# Substitutions at an antibody interface with Rpo5

A helical glutamine, cradled by hydrogen bonds from the antibody's backbone, marked the modelled site on Rpo5, a subunit of DNA-directed RNA polymerase.

Target sequence: MKFPFFNLFKHYLVPVHEFATESEVQELEKKYSIFTYQLPKISAEDPAVQLLGAKVGDVLKIKRNSPTAGEFLVYRTVVP

Starting Fv: VH: EVQLQQSGAELVKPGASVKLSCTASGFTFKYGYAHWVKQRPEQGLEWIGRIGLSVGVTKYDPKFQGKATITADTSSNSAYLQLSSLTSEDTAVYYCSRHTVNMREDYWGQGTLVTVSA VL: DIQMTQSPSSLSASLGGKVTITCKASQDIDFGLAWYQHKPGKGPRLLIHYAKVLQPGIPSRFSGSGSGRDYSFSISNLEPEDIATYYCLQLWNPPTFGGGTKLEIK

Here is the predicted structure of the unmutated complex.
């Protein structure tokens, strides 16, 4: 049986990257009164982006941990 | 087959209002953004505004604030553009479009001619 | 508002040739730019998003490049179906179109 290397790596060494839904993106834009392109960016060449299979234009939500703030979400648009 | 069908041409008088429609077939108006774009005769394209189809939030170019009102009705798969207090400057072809957040799906209607004439 | 200066306003070229159209923004738009094709009697068609990414189904003879304020769009191996007006659109708040480039085949 093969160990799920990518699952282990995602849990311990790389923040969890997931696709944001259309609704989540629009709620974010409403909350901050922004246009879509004003979201923070992440390169399509980023290893986490490639592992997830995300492409330019996708919006990711990234679960991060802070020693002081605990778990929090950031959103980024994949760009070239 | 995916299609955006726009309502027919309008001939209207100055000072009136008009409401244009844009109806989706082959996909649902549940995701992405519906946009409206204006093209005056022999002129380029102008972005009017958009509505987010999941949440219903509108945004407009400031020069169309007060002139244009964009709405959507997801149960009828339709978006609408209402233009008020029409003048000759509003004579144009109006296009609707819908794209997903990631822009990989982008569909446009055929355009609706509005002619404002006394 | 971000102003987009598109040049040339019209362009004449031969079949099989290559053309290049430019758009310059009044401020840095960081790849936030799309290229559209518009033919009479039809709605616009998105060709390229994020300055250089081809839409699904668009031939690779269409390309985009640039950064900062300065962006270019090229068509190689021109075909009769490429006769159209082309527009850039910057994607910031609010989005604004360039003035357009009318392409003709001589």
């Amino acid at each position: 049986m093969k160990f799920p290397f990518f699952n282990l790596f995602k849990h311990y060494l790389v923040p969890v990257h997931e696709f944001a839904t259309e609704s989540e993106v629009q709620e974010l834009e409403k909350k901050y009164s922004i246009f879509t392109y004003q979201l923070p960016k992440i390169s399509a060449e980023d290893p986490a982006v490639q592992l997830l299979g995300a492409k330019v234009g996708d919006v990711l939500k990234i679960k991060r941990n802070s020693p002081t703030a605990g778990e929090f979400l950031v959103y980024r648009t994949v760009v070239p | 087959e995916v299609q955006l069908q726009q309502s027919g041409a309008e001939l209207v008088k100055p000072g009136a209002s008009v409401k244009l429609s844009c109806t989706a077939s082959g996909f649902t108006f549940k995701y992405g953004y519906a946009h409206w774009v204006k093209q005056r005769p022999e002129q380029g394209l102008e972005w009017i505004g958009r509505i987010g189809l999941s949440v219903g939030v509108t945004k407009y170019d400031p020069k169309f604030q007060g002139k244009a009102t964009i709405t959507a009705d997801t149960s009828s798969n339709s978006a609408y553009l209402q233009l008020s207090s029409l003048t000759s400057e509003d004579t144009a072809v109006y296009y609707c479009s819908r794209h997903t957040v990631n822009m990989r799906e982008d569909y446009w209607g055929q355009g609706t001619l509005v002619t404002v004439s006394a | 508002d971000i102003q987009m200066t598109q040049s040339p306003s019209s362009l004449s070229a031969s079949l099989g040739g290559k053309v290049t159209i430019t758009c310059k923004a009044s401020q840095d738009i960081d790849f936030g730019l799309a290229w559209y094709q518009h033919k009479p009697g039809k709605g616009p068609r998105l060709l390229i998003h994020y300055a250089k990414v081809l839409q699904p189904g668009i031939p690779s003879r269409f390309s985009g490049s640039g950064s900062g304020r300065d962006y270019s769009f090229s068509i190689s191996n021109l075909e009769p179906e490429d006769i159209a007006t082309y527009y850039c659109l910057q994607l910031w708040n609010p989005p604004t179109f360039g003035g357009g480039t009318k392409l003709e085949i001589k």

Numbering is sequential along each chain; antibody residues are labelled VH or VL, and unlabelled residues are the target's. VH met that glutamine, Q26, its acidic neighbours E22 and E29, and the more distant D58. VL covered Y37, V79 and P80, and both chains touched F35. All structures and changes in binding described here came from computation, not experiment.

## VL G32S and VL L91M

The first variant combined VL G32S with VL L91M, and predicted binding improved. VL S32 rested against Y37, where glycine had made no steady contact, while VL M91 gave up leucine's contact with Y37 and only grazed F35. Elsewhere, VL D30 gained a salt bridge to K41 and VL P94 met F35. Neither substitution could be credited alone, and both entered the current lead.

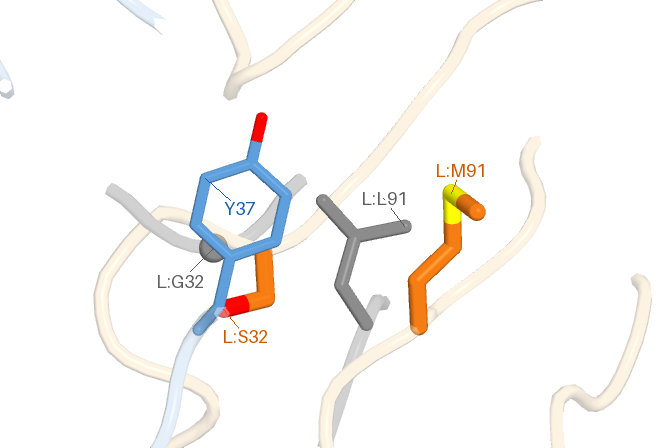
VL G32S and VL L91M beside Y37, with old side chains gray, new ones orange and target residues blue. In every panel, a dashed line is a polar contact in that particular model; the discussion ignores those that don't recur across predictions.

## VH G52L and VL M91I

Pairing VH G52L with VL M91I left predicted binding unchanged. The leucine settled against Q26 and the isoleucine against Y37, but VH R50 lost its salt bridge to E29 and its contact with F35. Gains and losses may have cancelled, and the current lead stood.

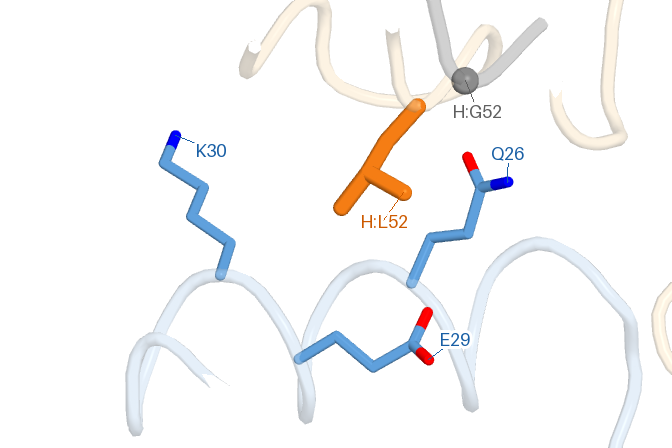
VH G52L with target Q26, E29 and K30.

## VH V101P and VL D30N

Predicted binding was greatly reduced by VH V101P with VL D30N. Proline, which has no amide hydrogen, lost valine's backbone hydrogen bond to E22, along with its packing against V25. The neutral asparagine gave up the salt bridge to K41. Either change could have been costly.

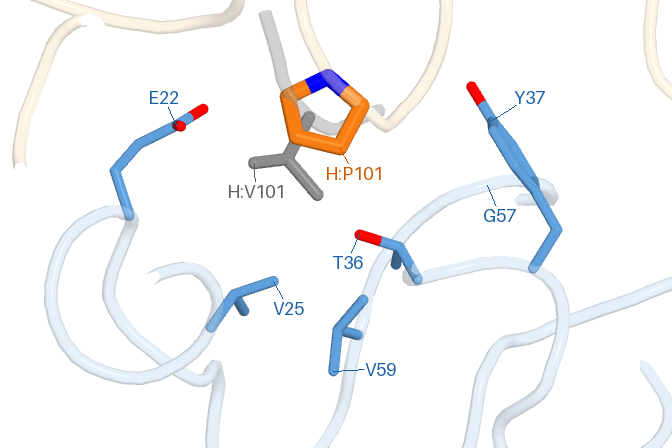
VH V101P among target residues including E22 and V25.

## VH Y33K

VH Y33K made no appreciable difference to predicted binding and was not kept. Tyrosine had lain against Q26 and E29 and hydrogen-bonded to the latter. Lysine instead formed a salt bridge with E29 and a hydrogen bond to T36, which plausibly compensated for the missing ring.

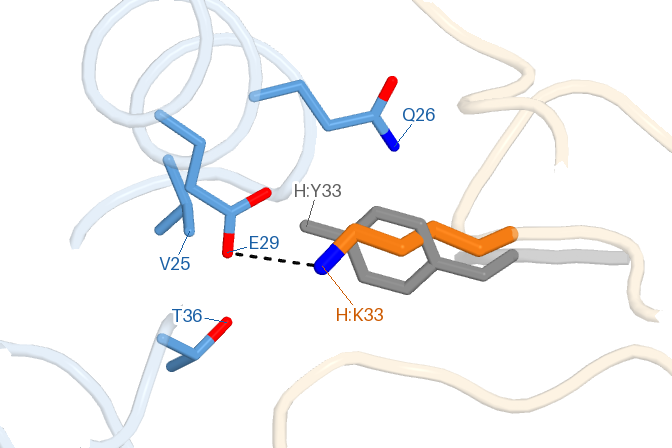
VH Y33K with target V25, Q26, E29 and T36.

## VH G32S and VH R104K

Together, VH G32S and VH R104K reduced predicted binding. Serine kept the backbone hydrogen bond to Q26 but not that to E22. Lysine lay against K55, losing arginine's salt bridge to D58 and hydrogen bond to the V56 backbone. Arginine's broad guanidinium group may bridge these partners better, although its effect was not isolated.

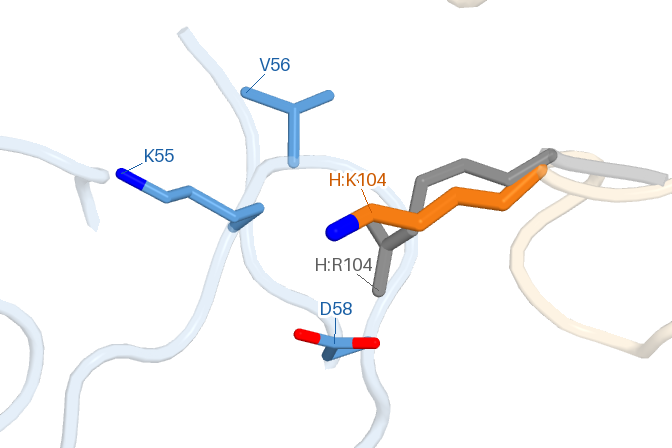
VH R104K with target K55, V56 and D58.

## VH Y33P and VH G52D

A large reduction in predicted binding followed VH Y33P with VH G52D. Proline retained none of tyrosine's contacts, and aspartate brought a negative charge close to E29. Neighbouring VH G32 and VH L53 lost their backbone hydrogen bonds to the helix, suggesting that loop distortion accompanied the repulsion.

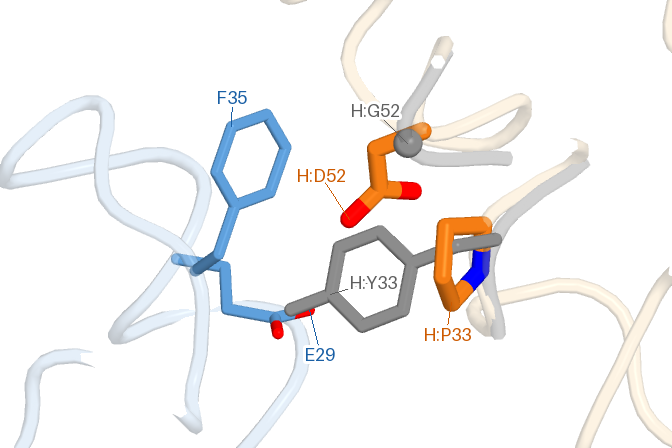
VH Y33P and VH G52D near E29 and F35, with the old binder laid onto the new pose.

## VL Y50I and VL N93Q

With VL Y50I and VL N93Q, predicted binding was unchanged, and neither was adopted. Isoleucine preserved contact with Y37 and V79, while VL V53 took over the contact with P80. Glutamine, like asparagine, only brushed F35 and Q38. An aliphatic side chain thus seemed adequate at VL 50.

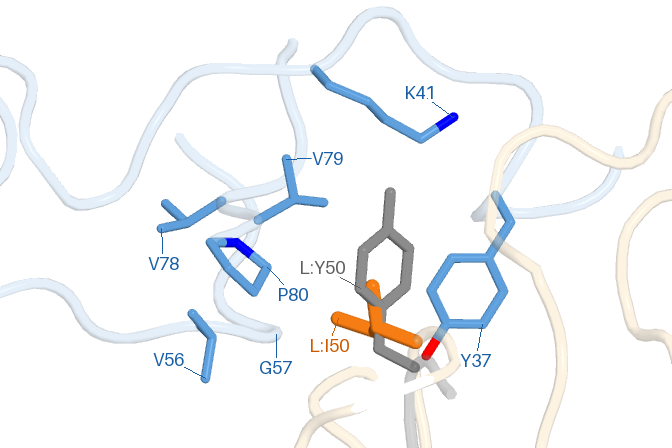
VL Y50I among target residues including Y37, V79 and P80.

## VH Y33F

On its own, VH Y33F reduced predicted binding. The ring still lay against Q26 and E29, but without a hydroxyl it could not hydrogen-bond to the carboxylate. Given that lysine had been tolerated, a polar partner for E29 appeared to matter more than aromatic packing.

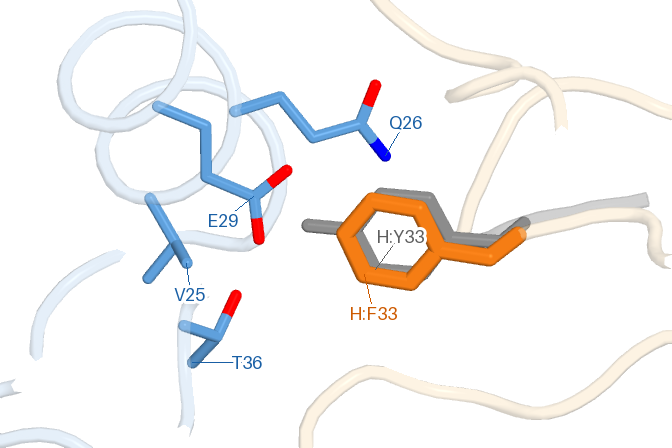
VH Y33F with target V25, Q26, E29 and T36.

## VH Y33H and VL S32W

The variant carrying VH Y33H and VL S32W showed reduced predicted binding. Histidine kept a hydrogen bond to E29 but lost tyrosine's packing. Tryptophan contacted Y37 and bonded to its backbone, yet VL Y50 and VL W92 both lost hold of that residue. Crowding around Y37, poorer coverage of the helix, or both may have been responsible.

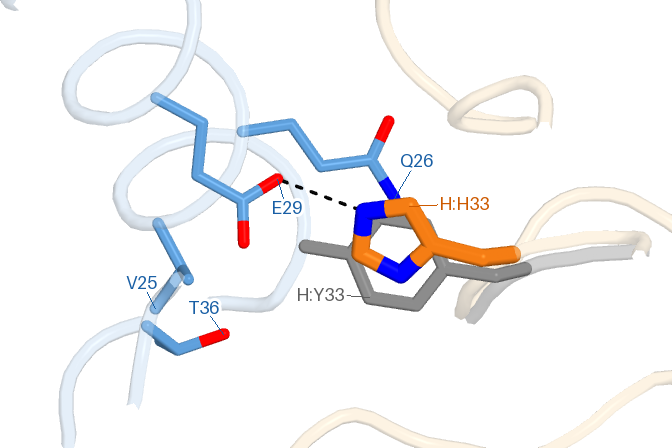
VH Y33H with target V25, Q26, E29 and T36.

## VH Y33Q and VH T100R

VH Y33Q with VH T100R sharply reduced predicted binding. Where threonine had hardly reached E22, arginine formed salt bridges with E22 and E29. However, the pose shifted, glutamine met F35 instead of Q26 and E29, and VH G32 lost its backbone hydrogen bonds. The added charge pairs apparently could not make up for the original fit.

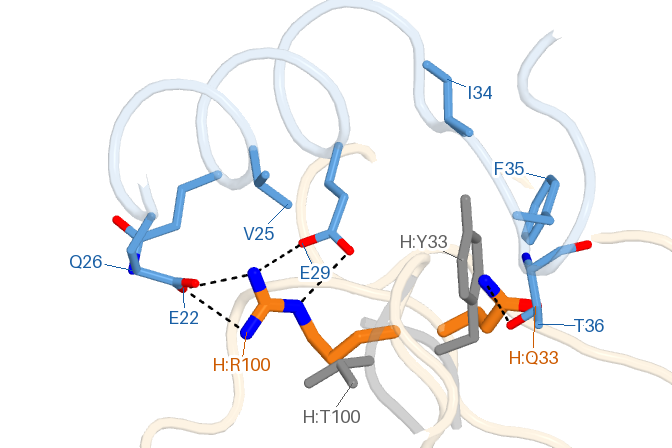
VH Y33Q and VH T100R near E22, Q26, E29 and F35, with the old binder laid onto the new pose.

## VL N93G

Predicted binding improved with VL N93G, which joined the current lead. Glycine only skimmed F35 and Q38, as asparagine had, and VL P95 lost its contact with F35, so the contacts did not explain the gain. Glycine's backbone freedom may have eased the conformation of CDR-L3.

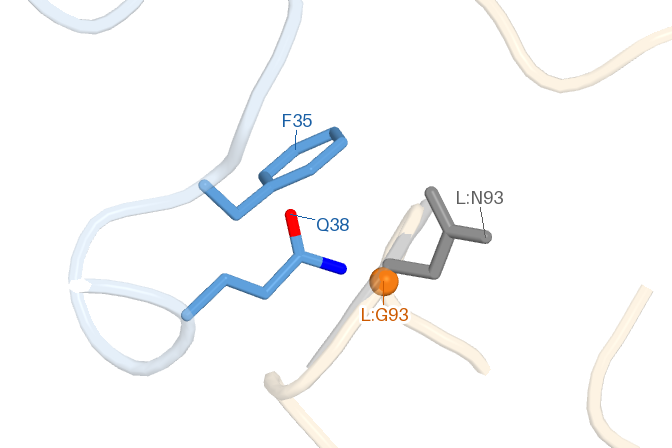
VL N93G with target F35 and Q38.

## VL V53Y and VL W92Y

Introducing VL V53Y and VL W92Y reduced predicted binding. VL Y53 still touched V56, and VL Y92 retained both the packing against Y37 and Q38 and the backbone hydrogen bond to Q38. The contacts offered no clear cause.

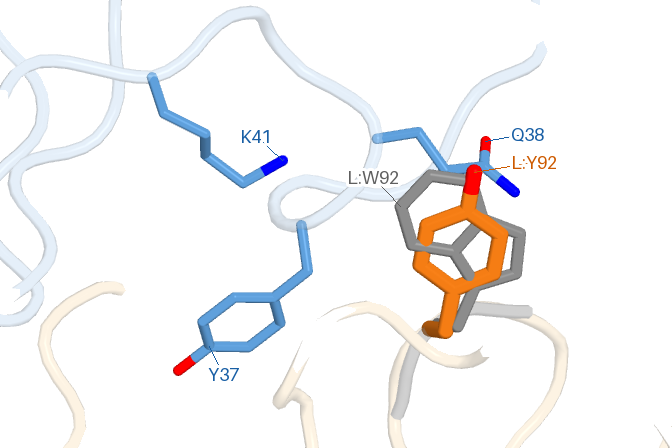
VL W92Y with target Y37, Q38 and K41.

## VL S32G

The reversion VL S32G left predicted binding unchanged. Glycine had little contact with Y37, but VL M91 now lay against that residue. Serine therefore seemed dispensable in this background, though it stayed in the current lead.

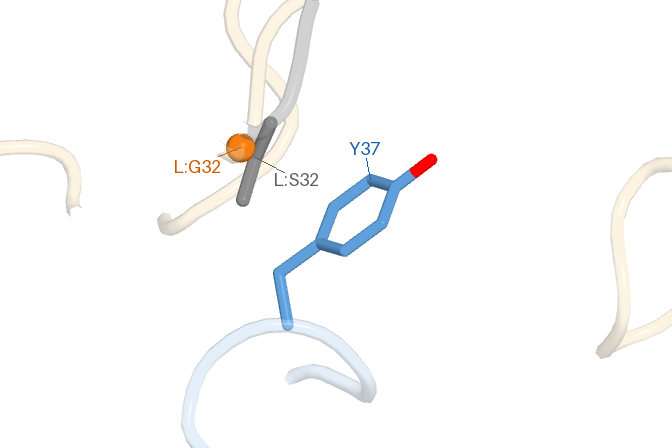
VL S32G beside target Y37.

## VH Y31H

Predicted binding held level after VH Y31H, which was not carried forward. Histidine leaned on E22 as tyrosine had, suggesting that either ring could supply this contact.

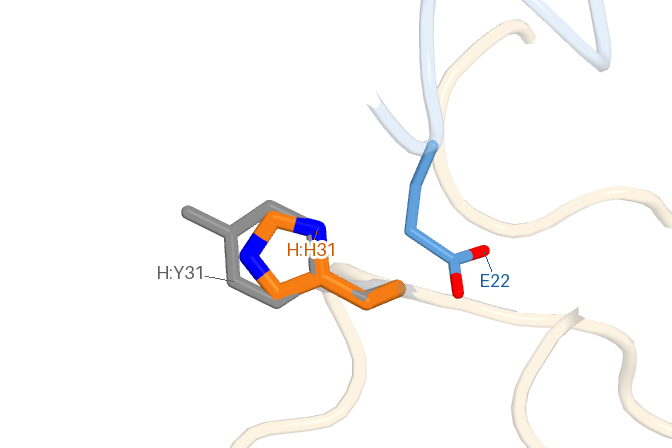
VH Y31H beside target E22.

## VH Y31H and VL S32G

Combining VH Y31H with VL S32G also left predicted binding unchanged. Histidine kept the E22 contact, and VL M91 again met Y37 as glycine drew away. The substitutions behaved together much as they had separately, and the current lead was retained.

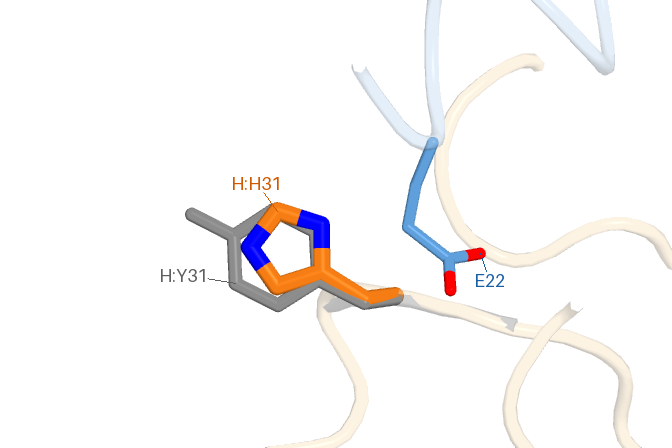
VH Y31H in the paired variant, beside target E22.

## VH R50G and VH V55G

VH R50G with VH V55G reduced predicted binding. Removing arginine eliminated its salt bridge to E29 and most of its contact with F35. Removing valine cost packing against Q26 and E27, as well as a backbone hydrogen bond to Q26. Both plausibly loosened the grip of CDR-H2, in unknown proportion.

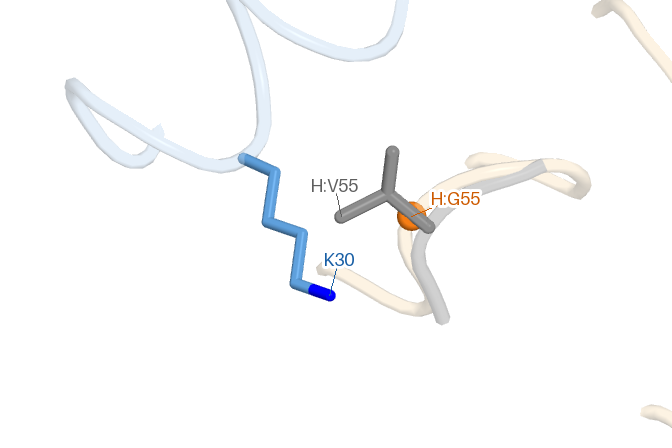
VH V55G near K30, with the old binder laid onto the new pose.

## VL S32A

No clear change in predicted binding accompanied VL S32A, so serine remained. Alanine sat against Y37 just as serine had, implying that the hydroxyl contributed little.

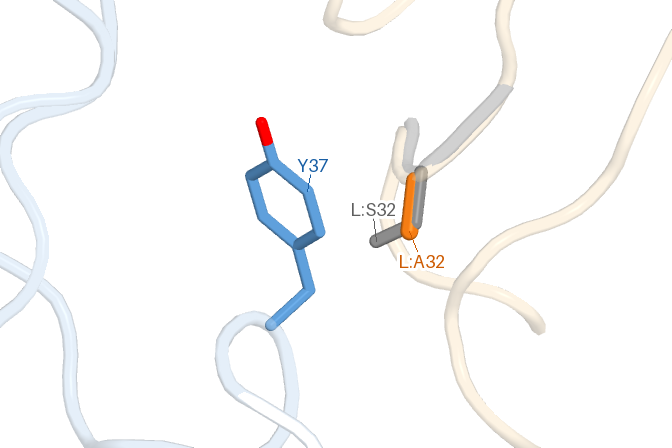
VL S32A beside target Y37.

## The design carrying VL G32S, L91M and N93G

Best design overall: VH: EVQLQQSGAELVKPGASVKLSCTASGFTFKYGYAHWVKQRPEQGLEWIGRIGLSVGVTKYDPKFQGKATITADTSSNSAYLQLSSLTSEDTAVYYCSRHTVNMREDYWGQGTLVTVSA VL: DIQMTQSPSSLSASLGGKVTITCKASQDIDFSLAWYQHKPGKGPRLLIHYAKVLQPGIPSRFSGSGSGRDYSFSISNLEPEDIATYYCLQMWGPPTFGGGTKLEIK

This design had improved predicted binding relative to the start, with VH unaltered. Its interface was modelled with moderate confidence.

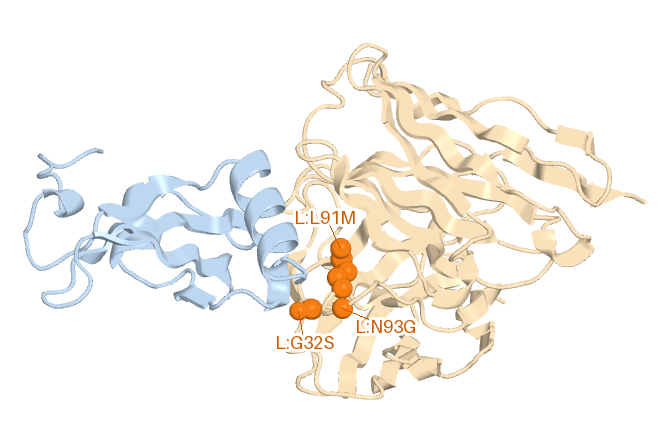
The final complex, with Rpo5 pale blue, the antibody pale orange and side chains that differ from the start as orange spheres.

Along the acidic helix, the predictions favored precisely placed polar groups. E29 was served by the positive charge of VH R50 and by tyrosine or lysine at VH 33, where phenylalanine fell short. Backbone hydrogen bonds ran to Q26 from VH G32 and VH 53 to 55, and to E22 from VH G32 and VH V101. Further out, VH R104 paired with D58 and VL D30 with K41, although these salt bridges were altered only in double substitutions.

Around Y37, the predictions favored hydrophobic packing with room to spare: a small residue at VL 32, tyrosine or isoleucine at VL 50, and a CDR-L3 bearing VL M91, VL W92 and VL G93. Of the retained substitutions, only the glycine improved predicted binding in isolation. On the evidence of paired substitutions, the changes to avoid were prolines in the hydrogen-bonding VH loops, negative charge beside E29, bulk at VL 32, removal of CDR-H2 side chains, and new salt bridges gained at the expense of the backbone's fit around Q26.